Exploring a minibinder against Head completion protein

The target is Head completion protein: MKALFITLEELKRKSIIDGNVDTDKLIQFVEVAQDTYIQTQLGTVLYDKLQTDITSDSLTGNYSTLVNTYLKPMLIWFSQSEYMKYAAFQISNGGVFKHRSENSDSASLEEINNLVHQAKTTADFYTQRFLDYMDQNSELYPEYTANQDGGMYPERDQNMTGWVL

The starting binder is: DDDDEVYEELTALMLKMLELVEKFLEVKRSGDGDEEEAKSLLQQISQIMQQLQQMMRDHDEENQ

Predicted structure:
Amino acid sequence: MKALFITLEELKRKSIIDGNVDTDKLIQFVEVAQDTYIQTQLGTVLYDKLQTDITSDSLTGNYSTLVNTYLKPMLIWFSQSEYMKYAAFQISNGGVFKHRSENSDSASLEEINNLVHQAKTTADFYTQRFLDYMDQNSELYPEYTANQDGGMYPERDQNMTGWVL
Amino acid sequence: DDDDEVYEELTALMLKMLELVEKFLEVKRSGDGDEEEAKSLLQQISQIMQQLQQMMRDHDEENQ
């Protein structure tokens, strides 16, 4: 079972009394954002390490800092961006809306697209903060550096070693 | 600890924003929806996004 970097289960239990909150839909967009933007930034080895730590309740130390300070902010804003893209799609030609005044729908689409851009810009800021942190602290995360060669030792780099420049 | 409490509150705001977006989509889907209500819902969604941005900036300053 995939572990999310945001602890949504506690909030879902707390919201049962309200009965109007669609936590399942929020979870879907968080999962998409984590898979699409966060997993690729971490690489497979570090991602699997964090998944294991979270599911076994052993996320501590530098890895807890990585998740809580650097990954969660990215995930929050990418999730919002993805949800706003969904809302924009629902208003546009691909949605389920009946034909309405095009002026009203165009204004709504413009506002939703502005929210997408705001969320994406904020997500990009936190992504850069994550990248800067990893650049300065890569020695703390050997699983991260193990992934950076697209398979640790690409064939072309090994062949280039034979040329000796 | 304090980080967990902040992210629980952030997630609650995301759920509220999701609820407002679903209400907005329902207004647009109905075909006879109130355009003033749709505009009000978009303004509320934008206000929640600004609230999330401010809360995260405040949290960032506390951790600096």

All structures and effects on binding described here are computed by a model, not measured.

What does Glu8Asp + Leu42His + Asp60Glu do to the starting binder, the initial baseline?

Prediction: Binding is expected to be far weaker. The model cannot reliably place this candidate on the target. In the baseline, binder Leu42 rests against target Ser108, Glu111 and Ile112, while binder Asp60 hydrogen-bonds to target Tyr126 and forms a salt bridge with Arg129. A polar histidine or a longer acid could upset these sites, but their effects cannot be separated.

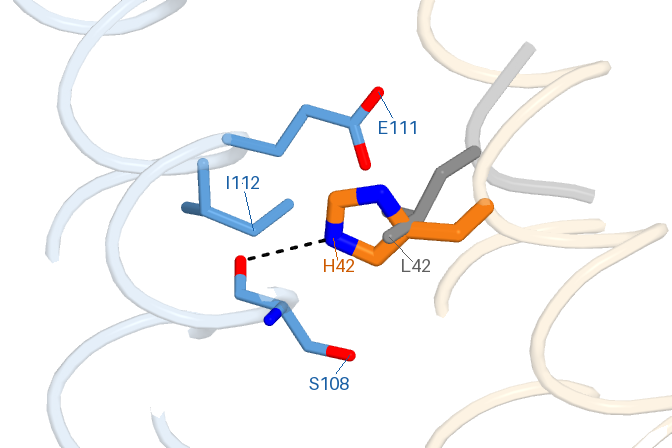
Leu42His is shown with target Ser108, Glu111 and Ile112, with the old side chain gray, the new one orange and target residues blue. Throughout, dashed lines are the polar contacts of just the one model drawn; the text goes by what most predictions agree on, which may be fewer bonds.

How does Asp3Asn + Phe24Leu compare with the baseline?

Prediction: The pair is expected to hurt. Binder Phe24 spans target Ile91, Ser108 and Ile112, whereas leucine reaches only Ile112, suggesting that this largely nonpolar patch suits the bigger ring. Binder position 3 loses only a glancing contact with target Asn68.

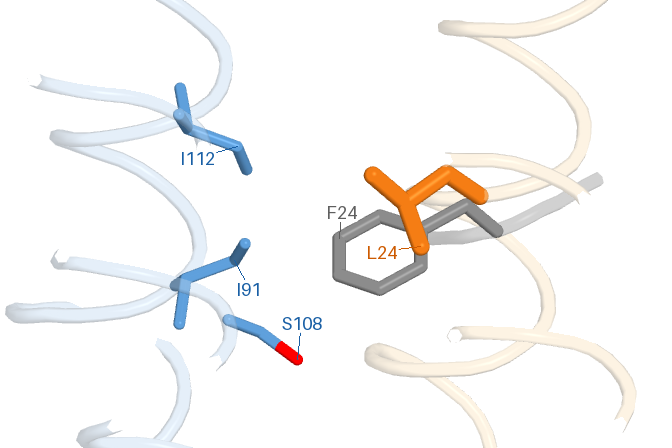
Phe24Leu is shown with target Ile91, Ser108 and Ile112.

What happens when acids become aromatics in Asp4Tyr + Asp32Tyr?

Prediction: Computed binding is weaker. Neither ring settles onto the target: binder Tyr4 grazes target Arg13, and loop position 32 loses its faint contact with target Arg100. Elsewhere, binder Tyr7 and Leu15 part from target Ile76 and Thr23, respectively.

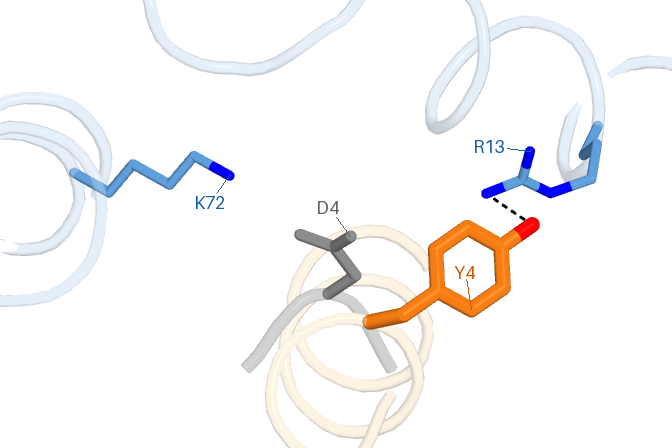
Asp4Tyr is shown with target Arg13 and Lys72.

What is the effect of Glu19Ala + Ala38Ile?

Prediction: These mutations are expected to help, and both enter the baseline. Binder Glu19 has no consistent partner, but alanine sits against target Val21, plausibly a better match for that nonpolar side chain. Binder Ile38 just brushes target Ser108. Binder Met14 also gains target Ser79 and Gln80, although other contacts are lost, so neither mutation can take sole credit.

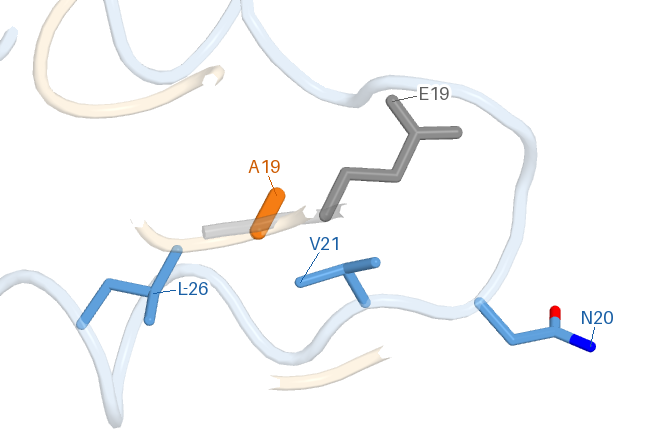
Glu19Ala is shown with target Asn20, Val21 and Leu26.

How does Ile38Met + Leu52Phe, in the binder's second helix, fare?

Prediction: It is predicted to destabilize the complex severely, leaving no dependable binding arrangement. In the baseline, binder Leu52 lies against target Trp77, and Ile38 is peripheral. A rigid phenyl ring might crowd the tryptophan, though the methionine may also contribute.

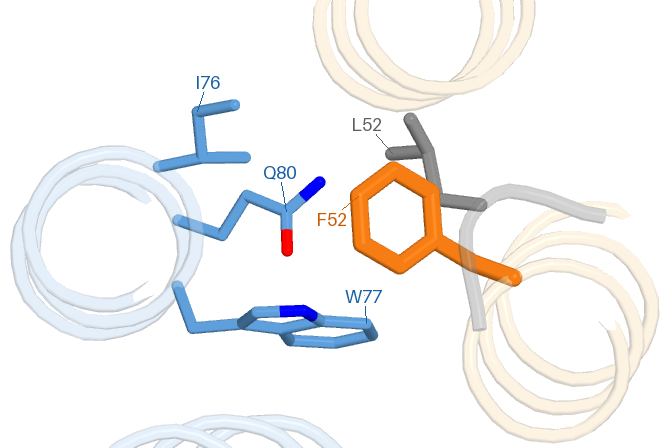
Leu52Phe is shown with target Ile76, Trp77 and Gln80.

What follows from Glu8Met + Met14Val + Val21Trp?

Prediction: This candidate comes out behind in the model. Binder position 21 extends its reach from target Tyr83 to Met84, Ala87, Ile112 and Leu115, and binder Met8 meets target Glu10 and Lys14. However, valine at 14 gives up target Ile76 and Ser79 while picking up Leu26. Shortening the methionine may outweigh the gains, or tryptophan may fit poorly. Broader contact does not guarantee a better design.

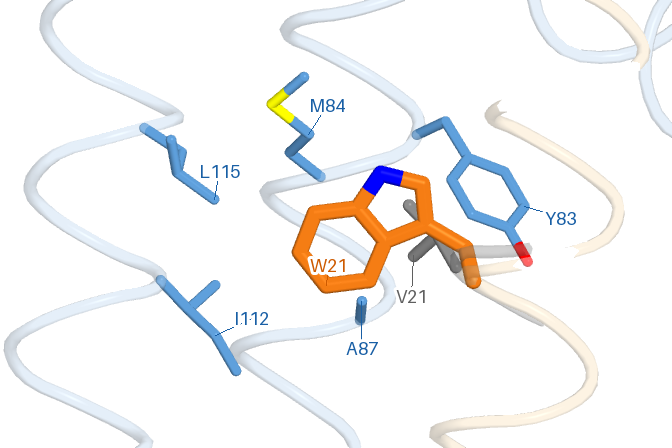
Val21Trp is shown with target Tyr83, Met84, Ala87, Ile112 and Leu115.

Where does Met14Leu + Leu18Tyr + Arg29Gln stand?

Prediction: The combination is predicted to weaken binding. Binder Leu14 keeps target Gln80 but, like valine, loses Ile76 and Ser79, hinting that methionine's long, unbranched chain matters. Binder Tyr18 meets the same target residues as leucine, Leu26 and Tyr83. Glutamine at 29 removes a positive charge near target Lys25 but sacrifices a hydrogen bond to target Tyr86.

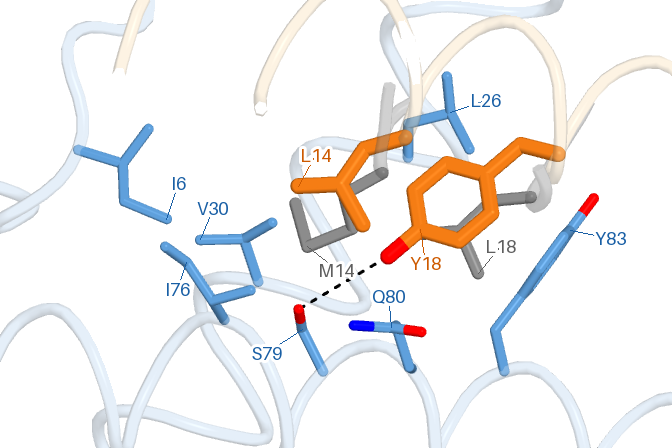
Leu18Tyr and Met14Leu are shown with target Leu26, Ile76, Ser79, Gln80 and Tyr83.

What does Thr11Gly + Phe24Leu + Met49Leu do?

Prediction: Modelled binding is much weaker. Binder Leu24 only skims target Ile91 and Ile112, again covering less than phenylalanine. Glycine at 11 loses target Ile6 and may loosen the binder's first helix. Binder Leu49 retains target Trp77, Met84 and Leu115, making the other mutations likelier causes.

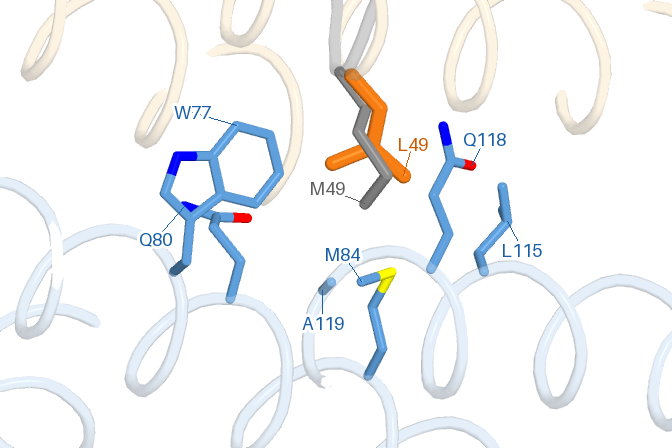
Met49Leu is shown with target Trp77, Met84 and Leu115.

How does the complex respond to Lys28Arg + Met56Tyr?

Prediction: The pair is expected to hurt badly, and the binder's placement becomes uncertain. In the baseline, binder Lys28 forms a salt bridge with target Asp105, and binder Met56 nestles among target Pro73, Trp77 and Tyr126. Tyrosine's hydroxyl or arginine's broader tip may be hard to accommodate, but no reliable contacts show which.

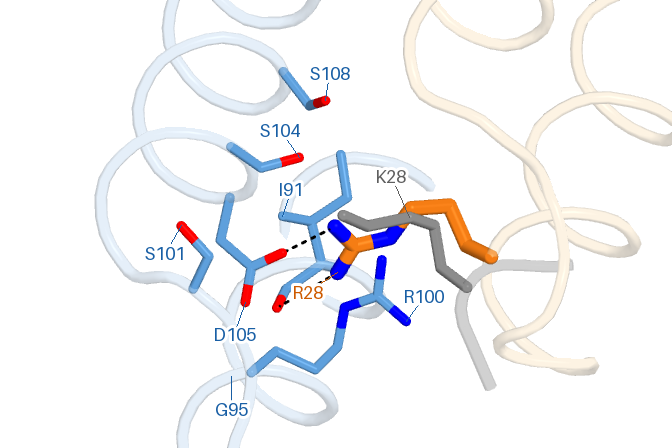
Lys28Arg is shown with target Ile91, Ser104, Asp105 and Ser108.

What comes of Leu15His + Ala19Glu?

Prediction: The candidate falls far behind in the calculation. Binder position 15 trades target Leu11 for Ser15, Leu26 and a hydrogen bond to Thr23. Restoring glutamate at 19 exchanges target Val21 for Ile17 and brings a negative charge close to target Asp22. Repulsion, together with a polar ring among hydrophobic groups, could explain the loss.

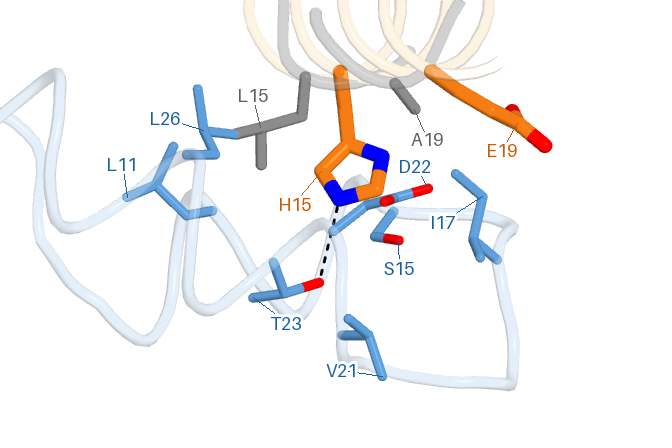
Leu15His and Ala19Glu are shown with target Leu11, Ile17, Val21, Asp22 and Thr23.

What about Glu8Val + Ile45Trp?

Prediction: These mutations are predicted to weaken binding sharply, and no trustworthy complex emerges. In the baseline, binder Glu8 has no regular partner, while binder Ile45 leans on target Leu115. Tryptophan may be too bulky there, although it is not tested alone.

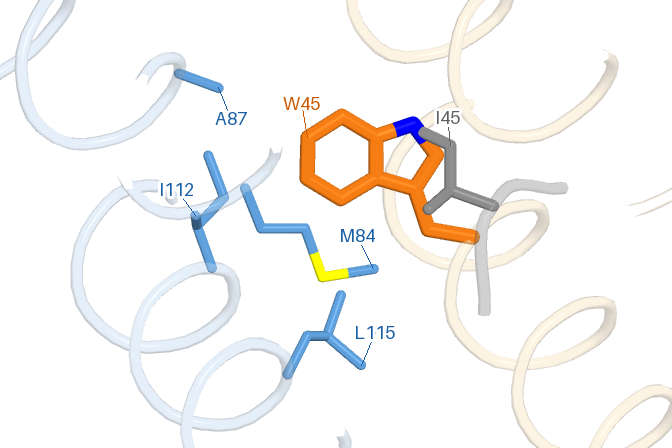
Ile45Trp is shown with target Met84, Ala87, Ile112 and Leu115.

What does Lys28Gln do by itself?

Prediction: Expected binding is about the same, and the baseline keeps lysine. Glutamine replaces the salt bridge to target Asp105 and close contact with Phe97 with light touches on target Ile91, Phe97, Asp105 and Ser108. The salt bridge therefore seems dispensable, perhaps because water competes for those charges.

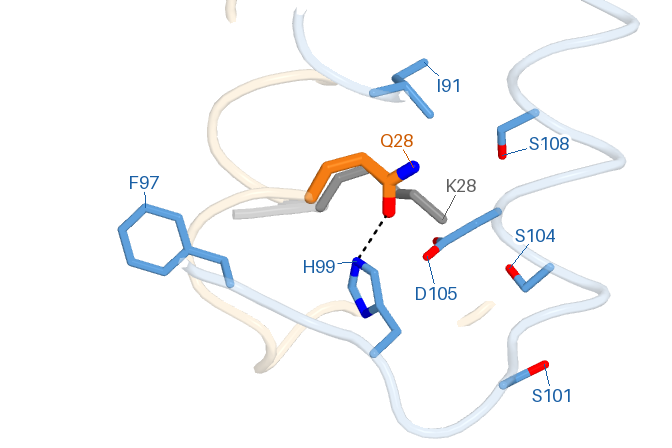
Lys28Gln is shown with target Ile91, Phe97, Asp105 and Ser108.

How does Leu18Glu + Glu35Val compare?

Prediction: It is expected to destabilize the complex greatly, with no convincing bound structure. In the baseline, binder Leu18 sits against target Leu26 and Tyr83, where burying a charge would probably be costly. Valine at 35 also cannot reproduce glutamate's hydrogen bond to target Ser104.

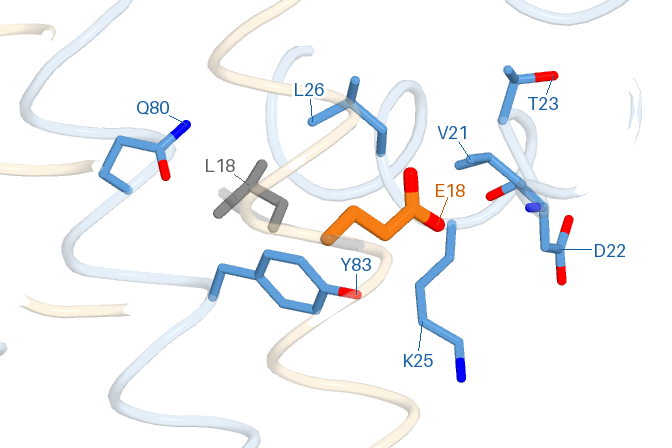
Leu18Glu is shown with target Asp22, Lys25, Leu26 and Tyr83.

What is the effect of Tyr7Thr alone?

Prediction: Computed binding is far weaker. Binder Tyr7 lies across target Lys72, Pro73 and Ile76, while threonine keeps only Lys72. Because this mutation is isolated, the loss traces to position 7, probably because a short side chain cannot cover the surface the ring does.

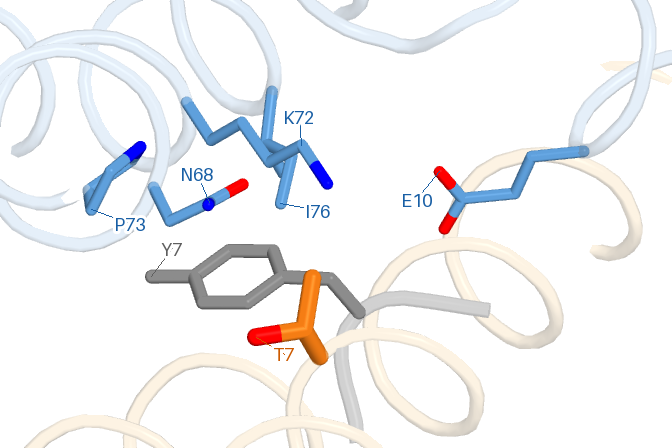
Tyr7Thr is shown with target Lys72, Pro73 and Ile76.

What happens with Lys28Leu + Met56Phe?

Prediction: This candidate comes out ahead in the model and becomes the baseline. Binder position 28 trades target Phe97 and the Asp105 salt bridge for nonpolar contact with Ile91. Binder Phe56 keeps target Pro73, Trp77 and Tyr126 and adds Ile76. An aromatic ring thus appears to fit here. The earlier tyrosine came with a different mutation at 28, so its hydroxyl remains only a suspect.

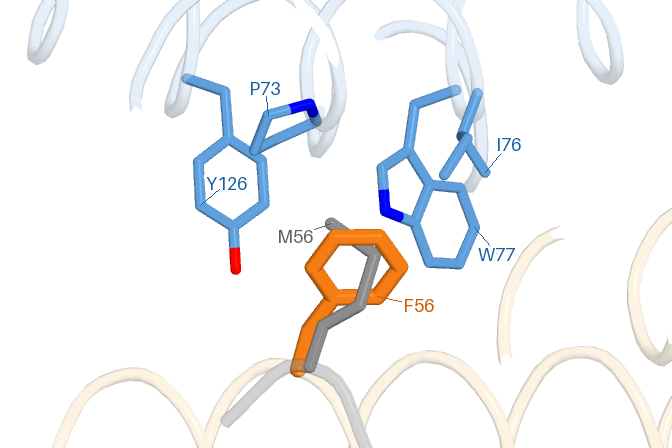
Met56Phe is shown with target Pro73, Ile76, Trp77 and Tyr126.

How does Leu15Phe fare?

Prediction: It is predicted to strengthen binding and is carried forward. In the current baseline, binder Leu15 contacts target Leu8, Ile17 and Leu26. Phenylalanine keeps these and adds target Leu11, Ile27 and Val30. The gain belongs to this mutation, most likely because the ring fills that hydrophobic pocket more completely.

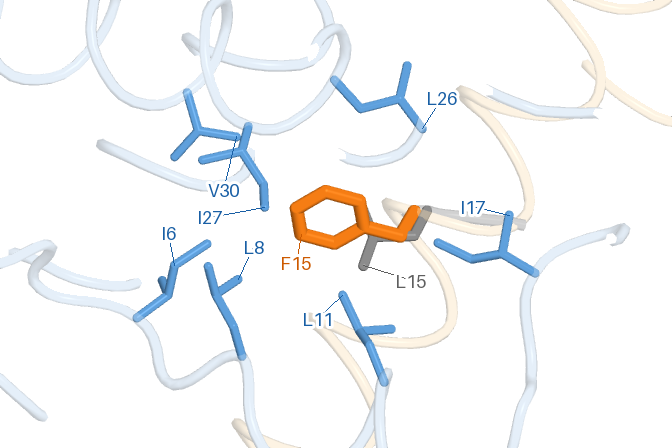
Leu15Phe is shown with target Leu8, Leu11, Ile17, Leu26, Ile27 and Val30.

What follows from Leu10Ile + Ala12Gln + Leu18Phe?

Prediction: Together they are expected to stabilize the complex, and all are kept. Binder Phe18 retains target Leu26 and Tyr83, adds Ser79 and Gln80, and makes a backbone hydrogen bond with Tyr83. Binder Ile10 sits more firmly on target Ile76, while binder Gln12 merely grazes target Leu11. Closer packing at 18 and 10 may explain the gain, but neither is isolated.

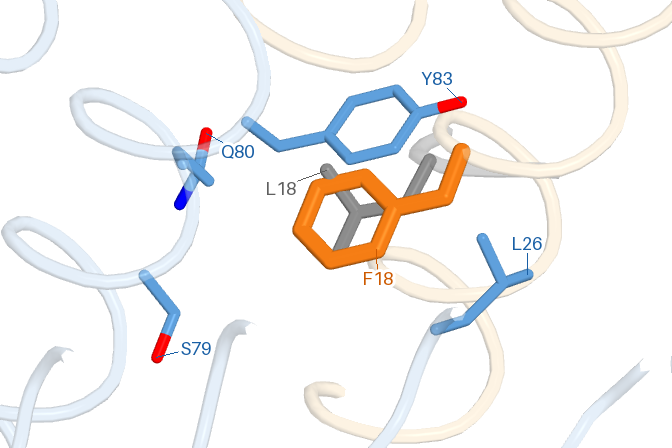
Leu18Phe is shown with target Leu26, Ser79, Gln80 and Tyr83.

The best design overall carries Leu10Ile + Ala12Gln + Leu15Phe + Leu18Phe + Glu19Ala + Lys28Leu + Ala38Ile + Met56Phe. Its interface is modelled with confidence, and its predicted binding is far stronger than the starting binder's.

Its sequence is: DDDDEVYEEITQLMFKMFALVEKFLEVLRSGDGDEEEIKSLLQQISQIMQQLQQMFRDHDEENQ

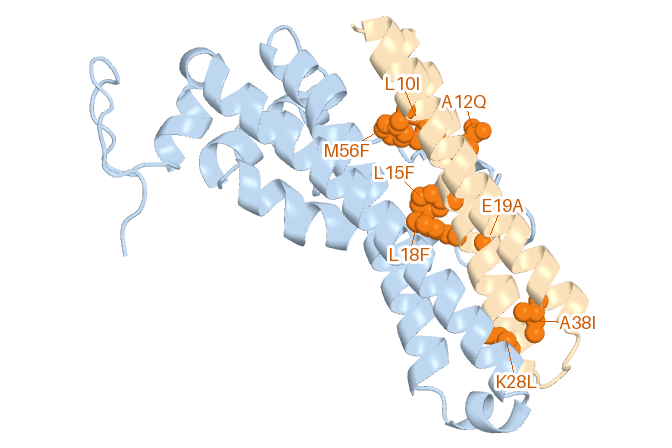
The final complex is shown with the target pale blue, the binder pale orange and side chains that differ from the start as orange spheres.

For this target, the predictions favor a broad hydrophobic face across both binder helices, with aromatic rings at selected positions. The clearest evidence supports binder Tyr7 over target Lys72, Pro73 and Ile76, and binder Phe15 in the pocket around target Leu8, Leu26 and Val30. Combined mutations also suggest phenylalanine at 18 beside target Tyr83, at 24 beside target Ile91 and Ile112, and at 56 beside target Trp77 and Tyr126.

With the same caution, they favor a flexible methionine at binder position 14, a small, uncharged residue at 19, and aliphatic side chains at 42, 45 and 52. Binder Glu22 and Asp60 form salt bridges with target Lys25 and Arg129, respectively, though neither is tested alone, and position 28 needs no charge.

The predictions argue against shrinking the binder's rings at 7 and 24, placing histidine at 15 or 42, or putting an acid at 18 or 19. Bulk also needs the proper site, since candidates with large rings at 21, 45 or 52 all come out behind in the prediction.